# Editing a minibinder against an arsenate reductase family protein

The target is an arsenate reductase family protein from Campylobacterales.

Target sequence: MFYVKKKIVFYEKPGCLGNKKQKELLKENGLELEVKSILDTKWDKKTLESFFIGLEKHEIVNESAPKIKKGEIDLNSITKEQLIYKMISDPILIKRPLIIAGESNICGFDIEKLNESLNLNISTTKKIGVCEGSNETCN

Starting binder sequence: QSYPFEIILPGASEKYLEELKKRFGDKLLYKFEDGTLYVYIPDKYAHLFDSVVELIEELEEKDNQ

Backbone model:
Amino acid sequence: MFYVKKKIVFYEKPGCLGNKKQKELLKENGLELEVKSILDTKWDKKTLESFFIGLEKHEIVNESAPKIKKGEIDLNSITKEQLIYKMISDPILIKRPLIIAGESNICGFDIEKLNESLNLNISTTKKIGVCEGSNETCN
Amino acid sequence: QSYPFEIILPGASEKYLEELKKRFGDKLLYKFEDGTLYVYIPDKYAHLFDSVVELIEELEEKDNQ
């Protein structure tokens, strides 16, 4: 008889209710979390690219970020590489959470990819921590 | 070095340590403390998780025969 403990790194925005609910779900499913602030991390291009493999601009950006909402950044007018450089200088632009799980670097709360990476069976029928309706704390 | 998987085997015999080392060698980290075997799988070898569990299950199955 044996036990398995599984650990991930979870990059959040401190105080985000969506990220709080996501962390609670992961802990309820037996994960050990190393929590870091996406805003207080010094990002570089290579590291961010590792989270964004195979993803389009709309899949990596926080569309609720102030510069997006104010129209200061037009996603249609810049490349994915240009967007990544903007994320380095302004990490609120990064879609949350970023997760390191085993060999996988995951952008967003992708339960299917997390299940695959760590051999988990977390339910995929409920979306947790997404900004739908009146959840105004998810910028 | 990060270790996303920790496998804890309370009461494991030395056979478990011997067989794990034979198959996986220095790719894993092994710690034997107070009759408990701890096996750590680093990020670099996270893909080995299923193979490690399979060997442990095989050894447990033999112990029940």

Every structure and every verdict on binding here comes from computation, not measurement.

## 1. Positions 9, 47 and 60

The first variant changes L to Y at position 9, H to A at position 47 and E to F at position 60. Binder L9 and E60 rest against target F2, E60 also hydrogen-bonds to the backbone of target M1, and binder H47 hydrogen-bonds to target E103.

Predicted affinity is essentially unchanged, so the starting design remains the current lead. The variant cannot be placed reliably on the target, leaving this apparent tolerance unexplained.

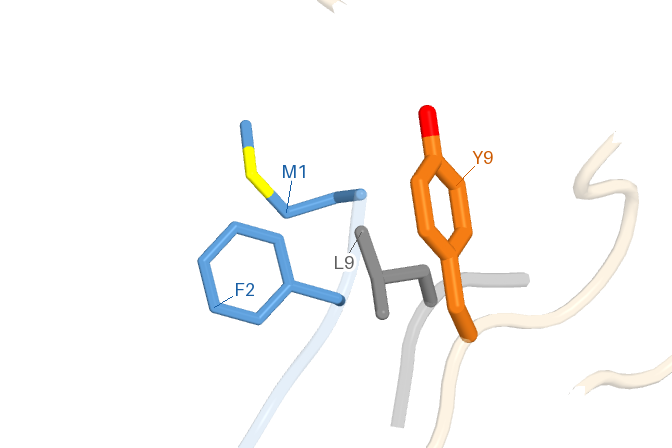
L to Y at position 9 near target M1 and F2, with the old side chain gray, the new one orange and target residues blue. Here and below, any dashes link polar atoms that lie close in one sampled model; the description keeps to bonds found in a majority of the models.

## 2. Positions 4 and 7

The binder's first strand takes P to Q at position 4 and I to W at position 7. P4 shares a backbone hydrogen bond with target K7 and touches target G102, while I7 meets target F2.

The pair ranks lower and yields no dependable binding geometry. Either larger side chain might crowd the strand against the target.

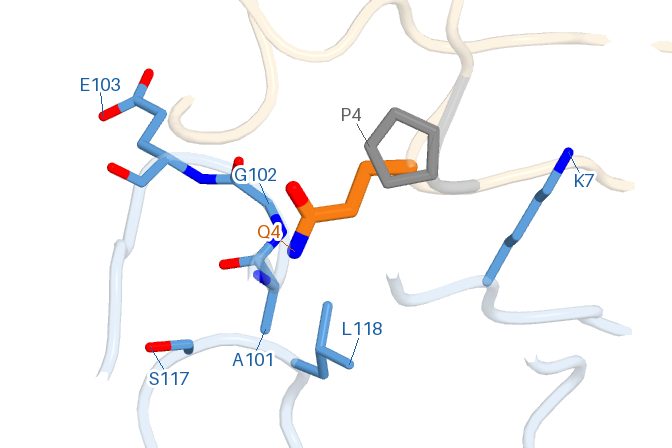
P to Q at position 4, overlaid on the earlier pose, with target K7, G102 and L118.

## 3. Positions 6, 7 and 49

Here the edits are E to W at position 6, I to V at position 7 and F to Y at position 49. The original residues contact target K5, F2 and V4, respectively.

Predicted affinity decreases, and the binder's placement is uncertain. Trimming I7 or bringing a hydroxyl toward target V4 could weaken hydrophobic packing, though the tryptophan may also contribute.

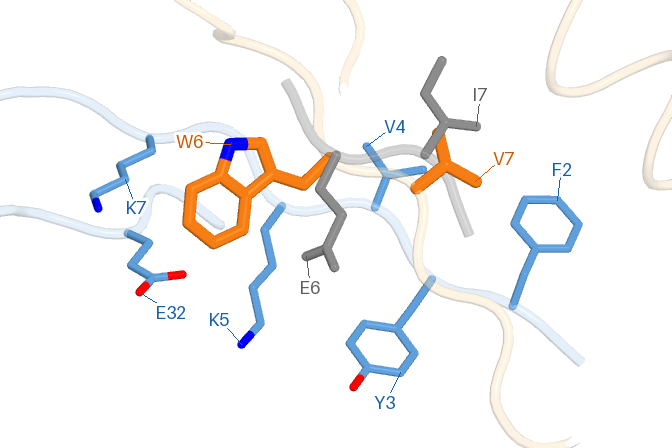
E to W at position 6 and I to V at position 7, with target F2, V4 and K5.

## 4. Positions 4, 8 and 9

This variant combines P to G at position 4, I to V at position 8 and L to Y at position 9. Binder P4 and I8 pair with the backbone of target K7 and Y3, respectively, and L9 touches target F2.

The combination is predicted to impair binding, and no clear complex emerges. Glycine may loosen the strand, while valine offers less surface to target K5, which I8 leans on.

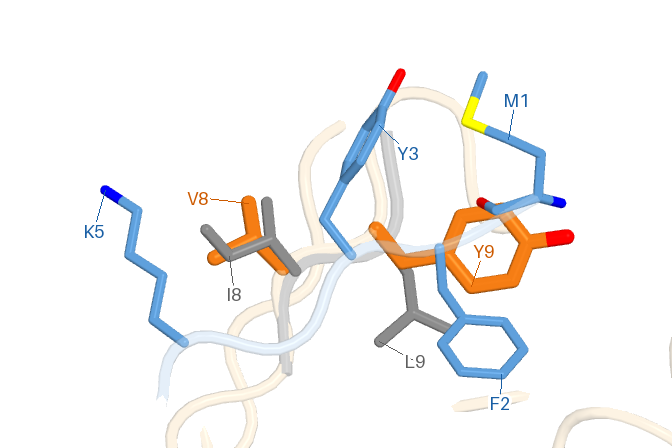
I to V at position 8 and L to Y at position 9, superposed on the earlier pose, with target F2, Y3 and K5.

## 5. Positions 3 and 8

Next come Y to Q at position 3 and I to L at position 8. Binder Y3 only grazes target K7, whereas I8 lies along target Y3 and K5.

This variant ranks lower, with its contacts unresolved. Leucine lacks the beta branching that suits isoleucine to a strand, a possible cause that cannot be separated from the loop edit.

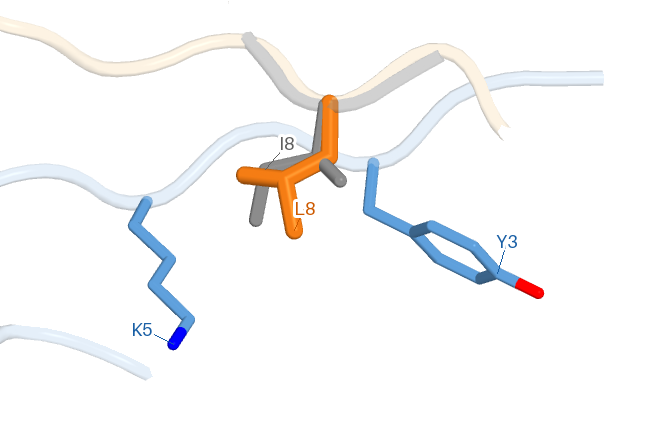
I to L at position 8, laid over the earlier pose, beside target Y3 and K5.

## 6. Positions 6 and 8

Two binder residues that touch target K5 change together: E to W at position 6 and I to E at position 8.

The edits are predicted to diminish binding. Without a trustworthy pose, I can only suggest that moving the acid along the strand does not repay the loss of isoleucine's hydrophobic surface.

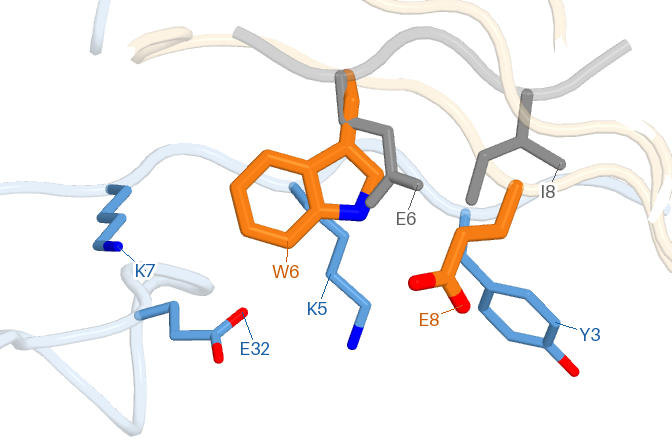
E to W at position 6 and I to E at position 8, with target Y3, K5, K7 and E32.

## 7. Position 4

A single edit, P to Y at position 4, replaces the binder residue beside target K7 and G102.

Predicted affinity decreases, and the starting design is still the current lead. The model settles on no firm arrangement, but an aromatic ring is plausibly too bulky for this end of the strand.

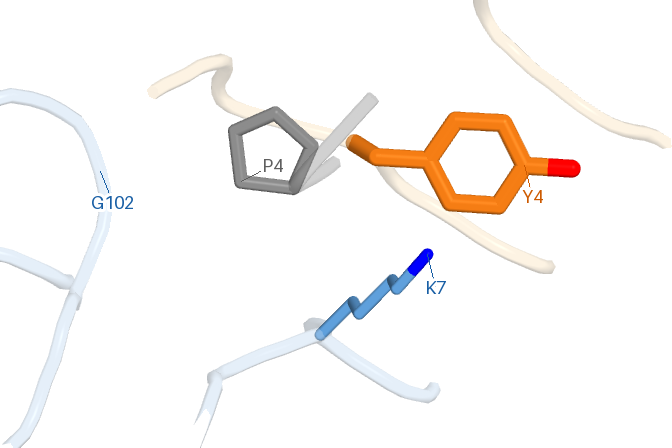
P to Y at position 4, with target K7 and G102.

## 8. Positions 9 and 43

The edits are L to M at position 9 and D to N at position 43. Binder L9 sits against target F2, and D43, in a loop, just brushes target G102 and E103.

Predicted affinity increases sharply, and both edits enter the current lead. M9 keeps the contact with target F2, while N43 now settles against target G102. Removing a negative charge near target E103 may let the loop approach, although flexible methionine could also fit the ring better.

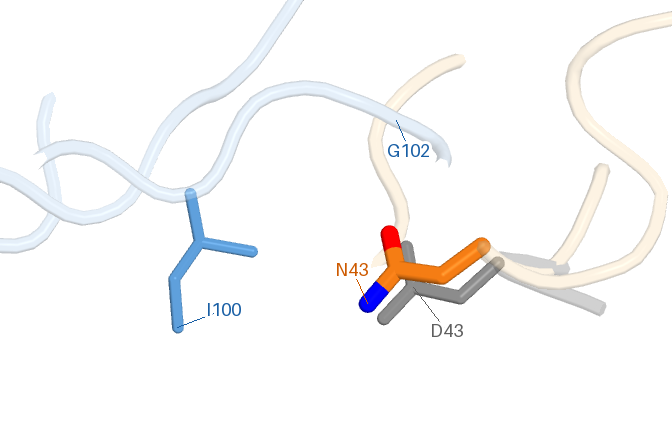
D to N at position 43, with target I100 and G102.

## 9. Positions 4 and 6

This variant introduces P to D at position 4 and E to D at position 6. The old residues make backbone hydrogen bonds with target K7 and K5, respectively.

It ranks far lower than the current lead and has no convincing pose. Acids might seem suited to those lysines, but aspartate is a poor strand former and may disturb the pairing.

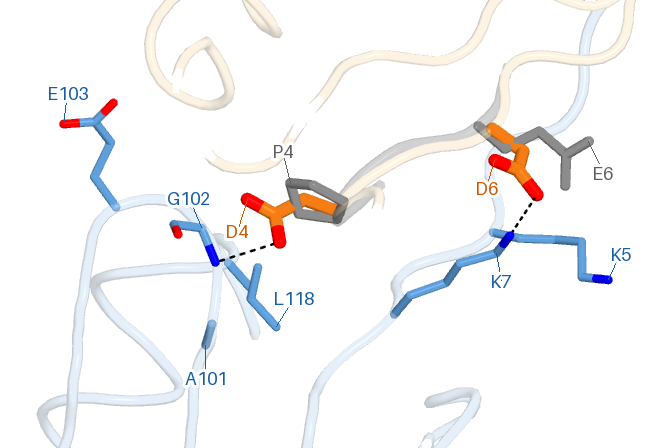
P to D at position 4 and E to D at position 6, with target K5, K7 and E103.

## 10. Position 4

Now P to D at position 4 appears alone, again removing the proline that touches target G102.

The edit is predicted to be severely damaging, so a large loss does not require the change at position 6. New contacts cannot be assigned, but a carboxylate here might be poorly solvated or repelled by target E103.

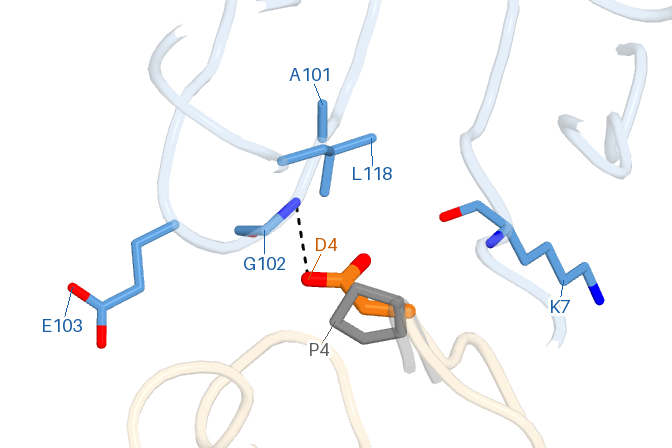
P to D at position 4, with target K7, G102, E103 and L118.

## 11. Positions 5, 8 and 56

Three edits arrive together: F to Y at position 5, I to K at position 8 and I to F at position 56. Binder F5 lies against target K6 and L118, I8 against target K5, and I56 against target F2.

Predicted affinity decreases steeply, leaving the binding mode undefined. The new lysine could repel target K5, or the added phenylalanine could crowd target F2, but no edit is tested alone.

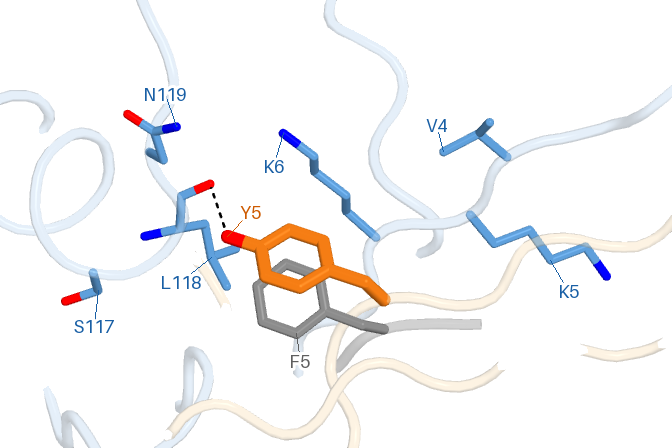
F to Y at position 5, with target V4, K6 and L118.

## 12. Positions 5, 46 and 60

The binder receives F to N at position 5, A to S at position 46 and E to D at position 60. F5 contacts target K6 and L118, A46 touches target G102, and E60 reaches target M1 and F2.

The set is predicted to impair binding greatly, and no reliable complex results. Losing the ring probably costs hydrophobic contact, and the shorter acid may fall short of the M1 backbone.

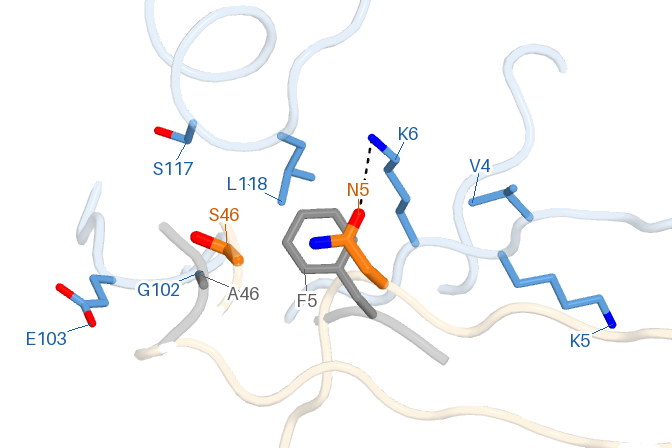
F to N at position 5 and A to S at position 46, with target K6, G102 and L118.

## 13. Positions 5 and 8

Two strand side chains shrink, through F to L at position 5 and I to A at position 8. The first normally covers target K6 and L118, the second target K5.

The variant ranks much lower. Its placement is unresolved, but since both replacements are nonpolar, size and shape appear to matter at one or both sites.

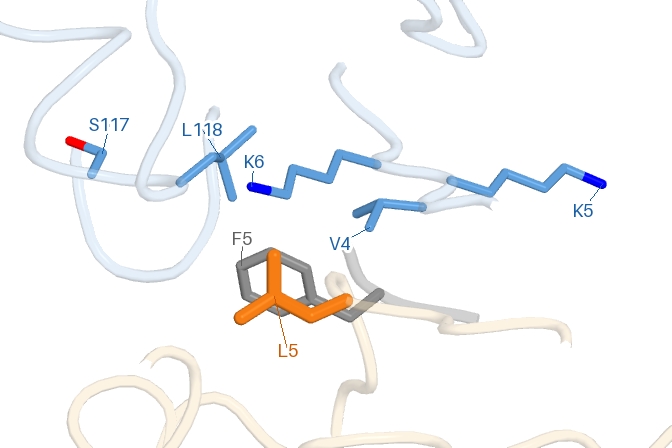
F to L at position 5, with target V4, K6 and L118.

## 14. Positions 10 and 57

This pair is P to A at position 10 and E to R at position 57. Binder P10 rests on target Y3, and E57 on target F2.

The edits are predicted to be tolerated, with no clear gain, and neither is kept. A10 merely skims target M1, while R57 still meets target F2. Binder I7 gains packing with target V4 and I8 with target Y3, and binder D50 hydrogen-bonds to target N119. These additions may offset the lost proline contact.

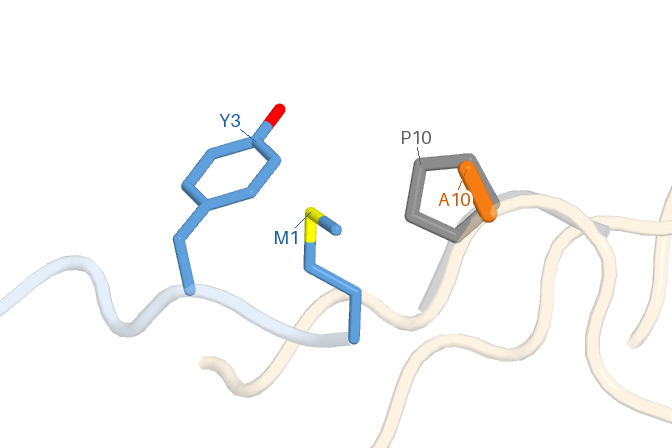
P to A at position 10, with target M1 and Y3.

## 15. Positions 5 and 49

Charges replace two binder rings: F to D at position 5 and F to R at position 49. F5 adjoins target K6 and L118, and F49 adjoins target V4.

Together they are predicted to diminish binding drastically. There is no credible pose to inspect, but burying charges against leucine and valine would likely be costly.

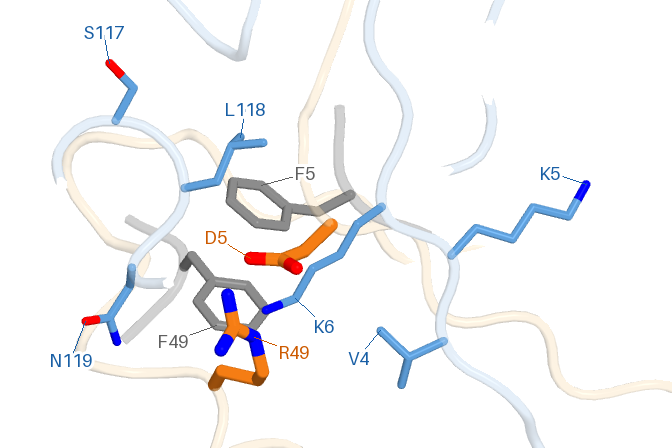
F to D at position 5 and F to R at position 49, with target V4, K6 and L118.

## 16. Positions 5, 9 and 23

The variant carries F to Y at position 5, M to I at position 9 and R to Q at position 23. Binder F5 touches target K6 and L118, M9 touches target F2, and R23, on the first helix, makes no lasting target contact.

It ranks higher and becomes the current lead. Y5 and I9 keep the same partners, Q23 stays unengaged, and binder E60 gains packing against target M1. Isoleucine may steady the strand while tyrosine preserves the aromatic surface, though the credit cannot be divided. Tyrosine's presence here suggests that variant 11 suffers from its other edits.

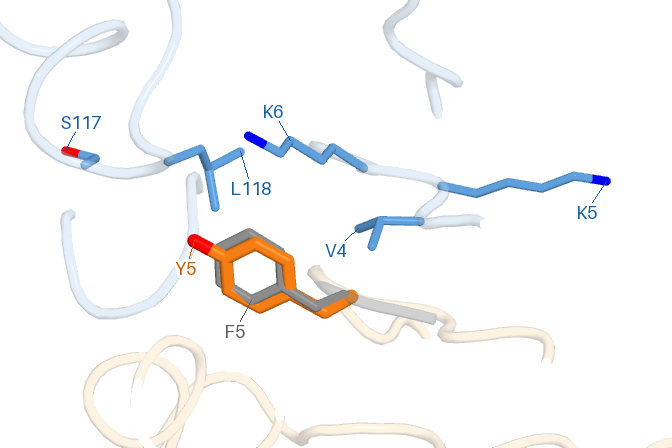
F to Y at position 5, with target K6, S117 and L118.

## 17. Positions 7 and 57

The next edits, I to Y at position 7 and E to S at position 57, alter two binder residues flanking target F2.

A large decrease in predicted affinity follows, with no well-defined pose. Tyrosine may overfill the space, as tryptophan might in variant 2, and serine may be too short to reach the ring.

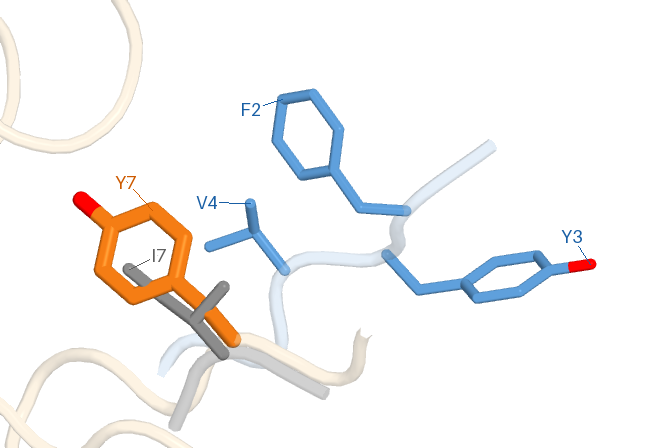
I to Y at position 7, with target F2, Y3 and V4.

## 18. Position 4

The edit is P to A at position 4, where proline pairs with the backbone of target K7 and touches target G102.

Alanine is predicted to boost binding and joins the current lead. It retains the backbone hydrogen bond, and binder Y3 now lies against target K7, although neither A4 nor binder N43 packs against target G102. A small, uncharged residue may relieve proline's constraint without the floppiness of glycine, the charge of aspartate or the bulk of glutamine and tyrosine.

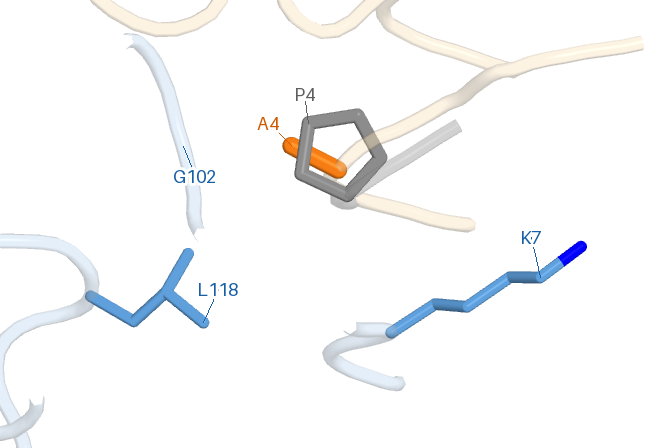
P to A at position 4, with target K7, G102 and L118.

## What the predictions favor

The best design is variant 18, which ranks far higher than the start and carries A4, Y5, I9, Q23 and N43.

Final binder sequence: QSYAYEIIIPGASEKYLEELKKQFGDKLLYKFEDGTLYVYIPNKYAHLFDSVVELIEELEEKDNQ

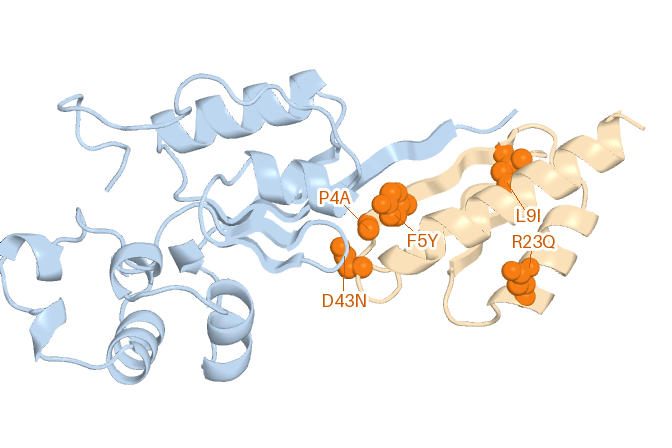
The final complex, with the target pale blue, the binder pale orange and side chains that differ from the start as orange spheres.

The predictions favor a binder strand whose positions 4, 6 and 8 pair with the backbone of target K7, K5 and Y3. Alanine does best at position 4, while every variant replacing E6 or I8 ranks lower. Position 5 appears to need an aromatic ring against target K6 and L118.

Target F2 sits among binder I7, I9, V53 and I56 and the long side chains at positions 57 and 60, with binder F49 covering target V4. Farther along, the binder's neutral N43, small A46 and hydrogen-bonding H47 meet target G102 and E103.

The clearest things to avoid are bulk or negative charge at binder position 4. Combined edits also argue, less directly, against large aromatics at position 7, smaller or charged residues at position 8, and loss of the rings at positions 5 and 49.